A nanobody against the strand edge of a Paenibacillus permease

An exposed β-strand offers backbone groups for hydrogen bonding, but a partner must come close to use them while also accommodating the surrounding aliphatic, aromatic and charged side chains. This was the problem posed by a site on a permease from Paenibacillus thiaminolyticus. Structures and outcomes alike were computed rather than measured, each mutation being judged from a model of the interface.

The target sequence was: MSISKTEPEEIEIYNVNSMSMNSGEEDRLLVVLTEPIHLRTIDEAISSARPVEGVAKVAQPHFRIHYNNTNYYVWLSKDEQYGAFMNADQSHTLYSLSDRSINQLQELFNDLHLWREPAGSGTGGGS

The starting nanobody was: QVQLQESGGGLVQPGGSLRLSCAASGTISKINLMGWYRQAPGKERELVASILSPDITSYAESVEGRFTISRDNVKNTLYLQMNSLKPEDTAMYYCRDAYTGSWGQGTQVTVSS

Predicted starting complex, target first:
Amino acid sequence: MSISKTEPEEIEIYNVNSMSMNSGEEDRLLVVLTEPIHLRTIDEAISSARPVEGVAKVAQPHFRIHYNNTNYYVWLSKDEQYGAFMNADQSHTLYSLSDRSINQLQELFNDLHLWREPAGSGTGGGS
Amino acid sequence: QVQLQESGGGLVQPGGSLRLSCAASGTISKINLMGWYRQAPGKERELVASILSPDITSYAESVEGRFTISRDNVKNTLYLQMNSLKPEDTAMYYCRDAYTGSWGQGTQVTVSS
Repeated sequence: MSISKTEPEEIEIYNVNSMSMNSGEEDRLLVVLTEPIHLRTIDEAISSARPVEGVAKVAQPHFRIHYNNTNYYVWLSKDEQYGAFMNADQSHTLYSLSDRSINQLQELFNDLHLWREPAGSGTGGGS
Repeated sequence: QVQLQESGGGLVQPGGSLRLSCAASGTISKINLMGWYRQAPGKERELVASILSPDITSYAESVEGRFTISRDNVKNTLYLQMNSLKPEDTAMYYCRDAYTGSWGQGTQVTVSS
């Protein structure tokens, strides 16, 4: 159990299968990030985000990120210019990602091939 | 550099409905968080509803279930459907683009018998 502002950590990124309290075990692990530049990208995205006022109404999150013993539900699209996250363990504050962070996360997800392909969306064989 | 123009306000009886519109024009470089705020006389401006995407919206507790925010990206227009209106909803309603910090000039909603 390590909490450090400046020390290397692991960040786990999952596809979310359902948004519920104890069902995170059904989420699919996509990657474990350990590279400092990747960790910094996630940290900057979280720290630069702005809270959205009010009671959020959200669809199922796209991803779950485990970072610093905290789970974050994340809405991020490959092709659309929006992004948001919510601390899964705290009541209900949605945070909107900055344009810069959206771009950086999209690049990271592209480079690491993290985008989920829904069932039936692929058309060709294995290319 | 975004210009925002609200319309659709008016006088309505309790239990009635109104639909507010906010037309956005000018340099729209990013679609980001947009919202409706309101201010009654003597009170602070407060959030009513906001929208980041069709699947990500937020509401003040006092209007949840009665108001619906939506956006038409083709027309660059933000909407607020207000149902089951109450006298407490009487206020000047403002559209806001959180990315630019821009505000509209407001449209008055008055709910009284």

Residues are numbered sequentially along each chain, not by an antibody scheme. In the starting model, CDR2 lay along the target strand, with binder Asp55, Thr57 and Tyr59 bonded backbone to backbone with target Ala59, Lys57 and Val55, respectively.

The first trial, S58A in CDR2, was predicted to improve binding, and the variant became the current lead. Binder Ser58 had hydrogen-bonded to the backbone of target Glu53, Gly54 and Val55, whereas alanine simply rested against Gly54. The hydroxyl may not have repaid the cost of shedding its water, and a methyl group perhaps fitted this close approach more easily.

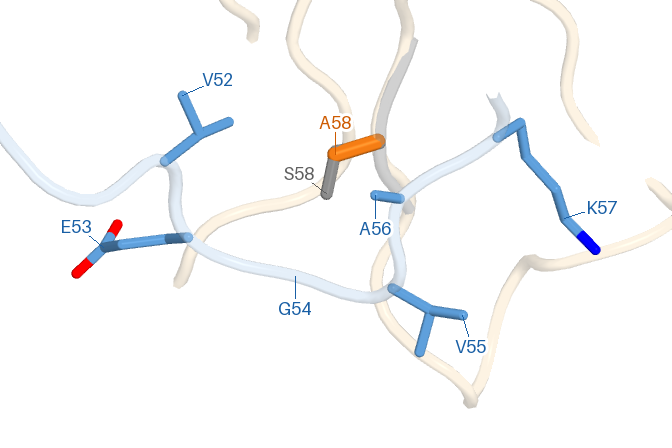
S58A beside target Glu53, Gly54 and Val55, with the old side chain gray, the new one orange and target residues blue. Only one of the repeated predictions is pictured each time, with dashes for its possible hydrogen bonds; the discussion ignores those that don't recur across predictions.

N32Y/Y59H raised predicted affinity over the current lead and was carried forward. In CDR1, Asn32 had only grazed the target, but tyrosine lay against target Glu80 and Tyr82. In CDR2, His59 kept the strand pairing, exchanged contact with target Lys57 for Val55, and added a hydrogen bond to the Val55 backbone. Either mutation could have supplied the gain.

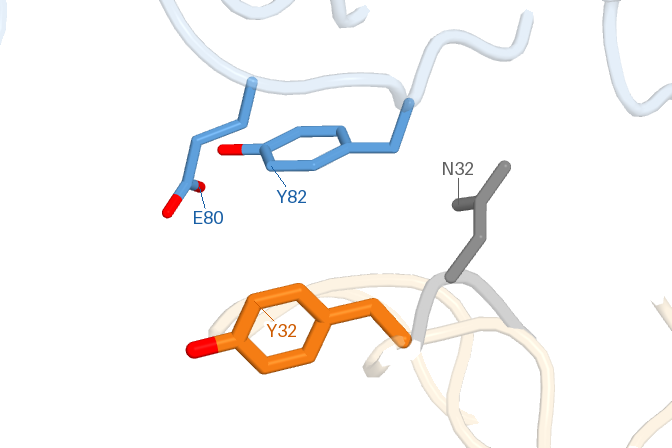
N32Y near target Glu80 and Tyr82, with the old binder laid onto the new pose.

For I56L, modelled affinity was similar to that of the current lead, which was kept. Like isoleucine, the CDR2 leucine met target Val58 and Trp75, and it also reached Tyr82 and Leu94. Binder Leu52 and Pro54 lost their contacts, however, suggesting that hydrophobic packing had merely been redistributed.

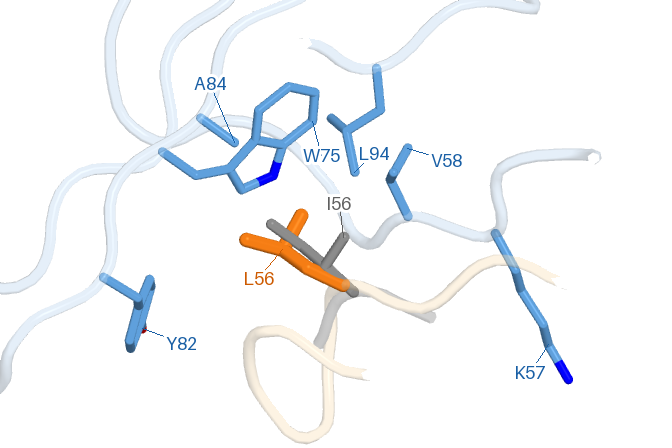
I56L among target Val58, Trp75, Tyr82 and Leu94.

L52A/D55N was likely to be highly detrimental to binding and was discarded. Binder Leu52 had touched target Val52, and Asp55 had paired with target Ala59, but the variant could not be placed reliably. Loss of hydrophobic bulk at position 52 was a plausible cause, although the two CDR2 mutations were not separated.

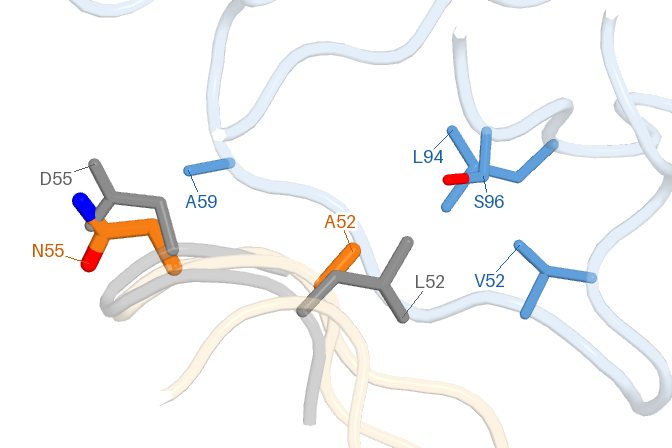
L52A/D55N with target Val52, Ala59, Leu94 and Ser96.

K30H/D55W/H59F was judged a probably weaker binder and set aside. CDR1 position 30 had no stable contact before or after. Binder Trp55 kept its backbone bond and spread across target His62, Trp75, Leu76, Ser77 and Tyr82, while Phe59, lacking a polar ring, lost the additional bond to target Val55. Broader contact did not ensure a better result.

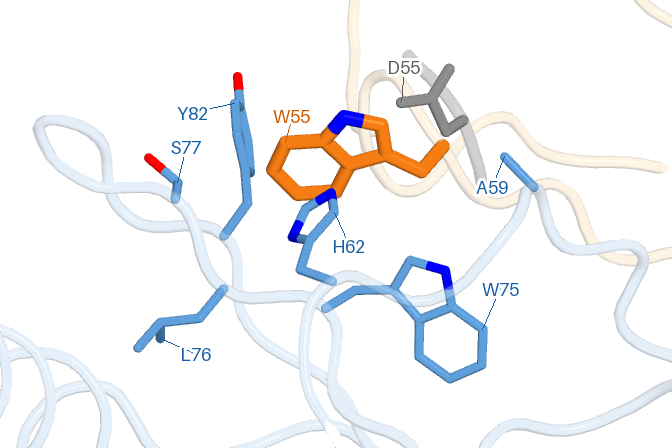
D55W against target His62, Trp75, Leu76, Ser77 and Tyr82.

The H59I variant probably bound far worse than the current lead and was dropped. Isoleucine preserved the backbone pairing with target Val55 but lost histidine's other contacts there. Nor did it reach target Lys57, as the aromatic replacements for histidine could, so a short branched chain apparently covered this strand poorly.

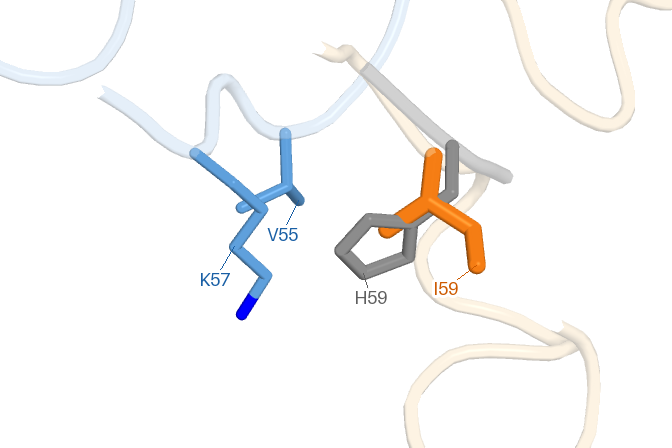
H59I beside target Val55 and Lys57.

Y32G/H59Y diminished predicted affinity and was not retained. Glycine gave up the CDR1 contacts with target Glu80 and Tyr82, and binder Tyr59 returned to target Lys57 without histidine's extra bond. The pose shifted and binder Leu52 and Pro54 disengaged, so the loss could not be assigned to one position.

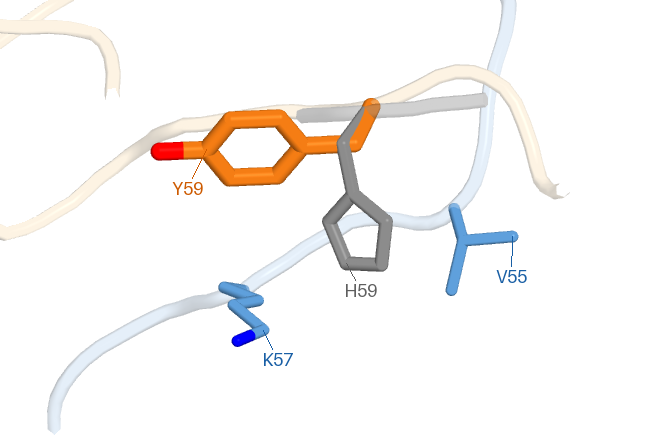
H59Y beside target Val55 and Lys57.

For K30H/A58H, computed affinity was much lower, and the current lead stood. The model found no dependable arrangement of the complex. Binder Lys30 had lacked a lasting contact, whereas Ala58 sat next to target Val52, Glu53, Val55 and Ala56, making crowding by an imidazole at position 58 the likelier explanation.

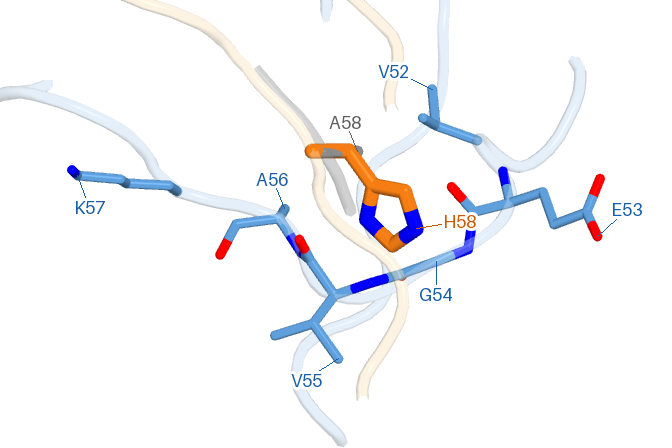
A58H near target Val52 to Lys57, with the variant laid onto the earlier design's pose.

S50A/T57V/Y99W was expected to harm binding severely and was rejected. Binder Ser50 and the CDR3 residue Tyr99 had only brushed target Val52 and Asp99, respectively, while Thr57 belonged to the paired strand. All three mutations removed hydroxyls, but without a trustworthy pose the contacts offered no explanation.

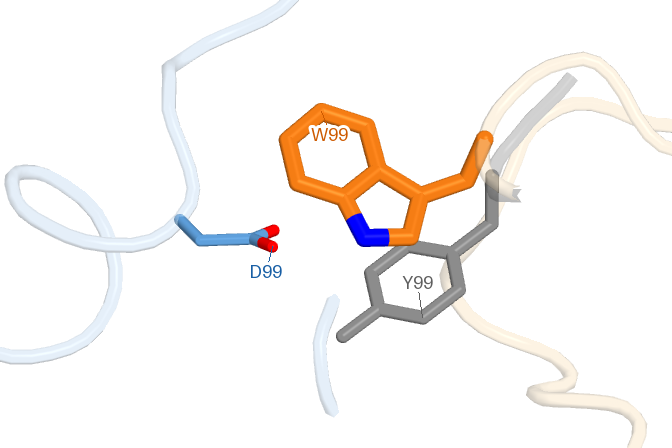
Y99W near target Asp99, with the variant laid onto the earlier design's pose.

S53I probably made a much poorer binder and was not adopted. The CDR2 isoleucine touched target Tyr82 as serine had, while binder Leu52 replaced Pro54 against that ring. This modest rearrangement did not account for so large a loss, though the loop may have needed a small or polar residue here.

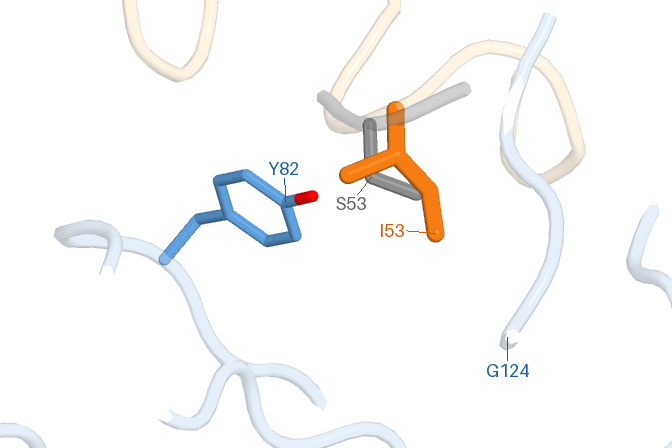
S53I with target Tyr82 and Gly124.

The L52Y/T57Y/H59E variant was predicted to bind far worse and was discarded. Binder Tyr52 still met target Val52, Tyr57 added contact with target Lys57, and Glu59 formed a salt bridge to that lysine while losing histidine's side-chain contacts with target Val55. An exposed ion pair perhaps could not offset that loss or the added bulk.

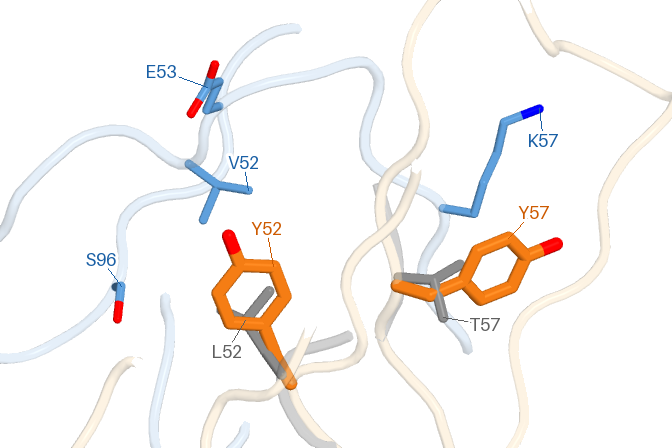
L52Y/T57Y with target Val52, Glu53, Lys57 and Ser96.

With L52M/H59Y, predicted affinity was retained, and the current lead was unchanged. The flexible methionine left target Val52 for Tyr82, Ala84 and Ser96, while binder Tyr59 again traded the extra Val55 bond for contact with target Lys57. Both may have been tolerated, or their effects may have cancelled.

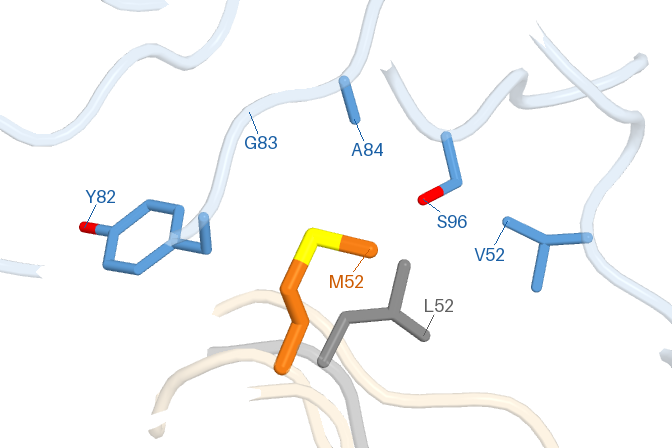
L52M among target Val52, Tyr82, Ala84 and Ser96.

For S53Y/P54M/T57D, modelled affinity fell sharply, and the variant was abandoned. Binder Ser53 and Pro54 had both touched target Tyr82, and Thr57 had paired with target Lys57, but no credible pose remained. Enlarging position 53 was suspect given S53I, although removing the proline or introducing a charge could also have disturbed CDR2.

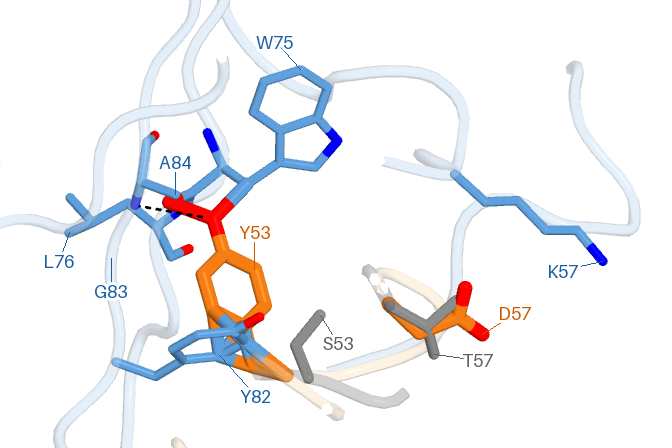
S53Y/T57D with target Lys57, Trp75 and Tyr82.

Y32N/P54Y/D55Y was likely neutral for binding and was not carried forward. Binder positions 32 and 54 both withdrew from target Tyr82, although Ile56 gained contact with it, and Tyr55 preserved the pairing with target Ala59. Neither Tyr32 nor Pro54 appeared indispensable, and position 55 could apparently hold a ring.

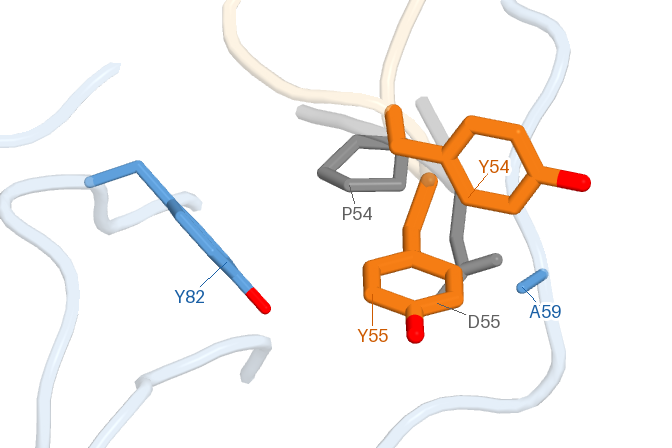
P54Y/D55Y near target Ala59 and Tyr82.

Y32K/L52I/I56V was probably a better binder and became the current lead. Binder Lys32 kept contact with target Tyr82, reached Ile102 and formed a salt bridge with Asp99, suiting both its long hydrocarbon stem and its charged tip. Binder Ile52 moved from target Val52 to Tyr82 and Ser96, Val56 lay against target Trp75 and Leu94 in place of Val58 and Trp75, and Thr57 gained a further bond to the target Lys57 backbone. The individual contributions were not isolated.

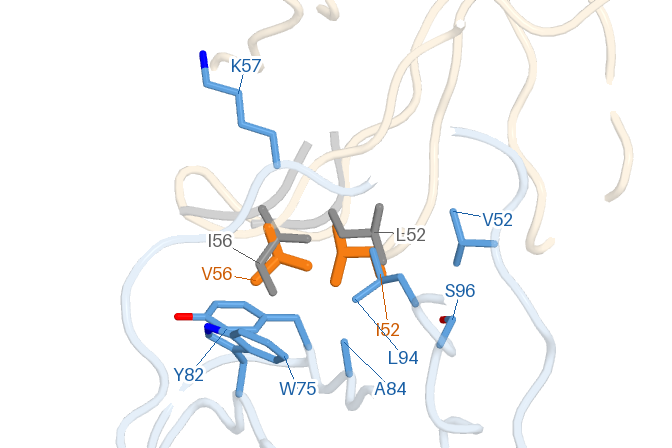
L52I/I56V among target Val52, Trp75, Tyr82, Leu94 and Ser96.

The S53W variant probably bound far worse than the current lead and was rejected. Tryptophan, like serine, touched target Tyr82, while binder Lys30 lost contact with target Gln81. Together with S53I, this suggested that bulky hydrophobic side chains did not suit position 53.

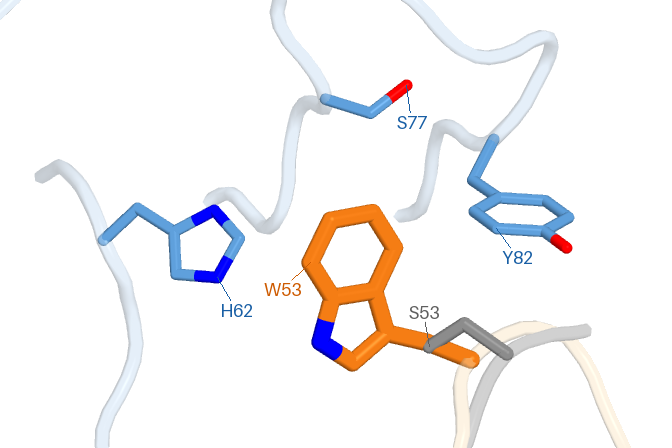
S53W near target His62, Ser77 and Tyr82.

D55E/Y99N left predicted affinity about the same and was not adopted. The longer Glu55 kept the pairing with target Ala59 and hydrogen-bonded to target His62, while binder Asn99 gave up tyrosine's marginal contact with target Asp99. The added polar contact, perhaps in competition with water, brought no net benefit.

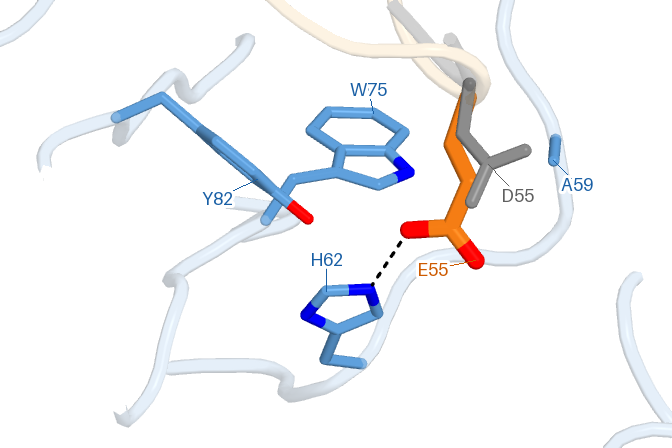
D55E with target Ala59, His62, Trp75 and Tyr82.

The best design was thus the Y32K/L52I/I56V variant, which differed from the start by N32K/L52I/I56V/S58A/Y59H. It had a confidently modelled interface and was predicted to bind far better than the starting nanobody.

Its sequence was: QVQLQESGGGLVQPGGSLRLSCAASGTISKIKLMGWYRQAPGKERELVASIISPDVTAHAESVEGRFTISRDNVKNTLYLQMNSLKPEDTAMYYCRDAYTGSWGQGTQVTVSS

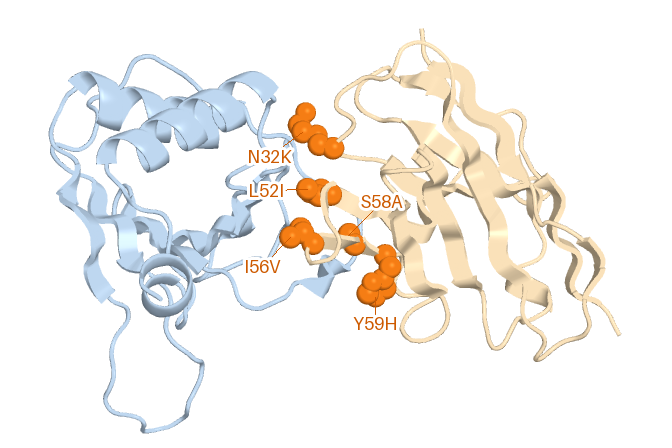
The whole final complex, with the target pale blue, the binder pale orange and side chains differing from the start as orange spheres.

For this target, the predictions favored a CDR2 strand pairing binder positions 55, 57 and 59 with target Ala59, Lys57 and Val55. Position 55 accepted varied side chains, threonine was never successfully replaced at 57, and position 59 suited histidine, or possibly tyrosine, but not isoleucine. Small residues were preferred at 53 and 58, serine and alanine respectively. Medium aliphatic side chains at 52 and 56 covered the patch around target Trp75, Tyr82 and Leu94, and lysine at 32 complemented target Asp99, though these preferences rested largely on combined mutations. The predictions argued against bulk at 53 and probably 58, against alanine or tyrosine at 52 with less certainty, and against adding contacts at the expense of close fit along the strand.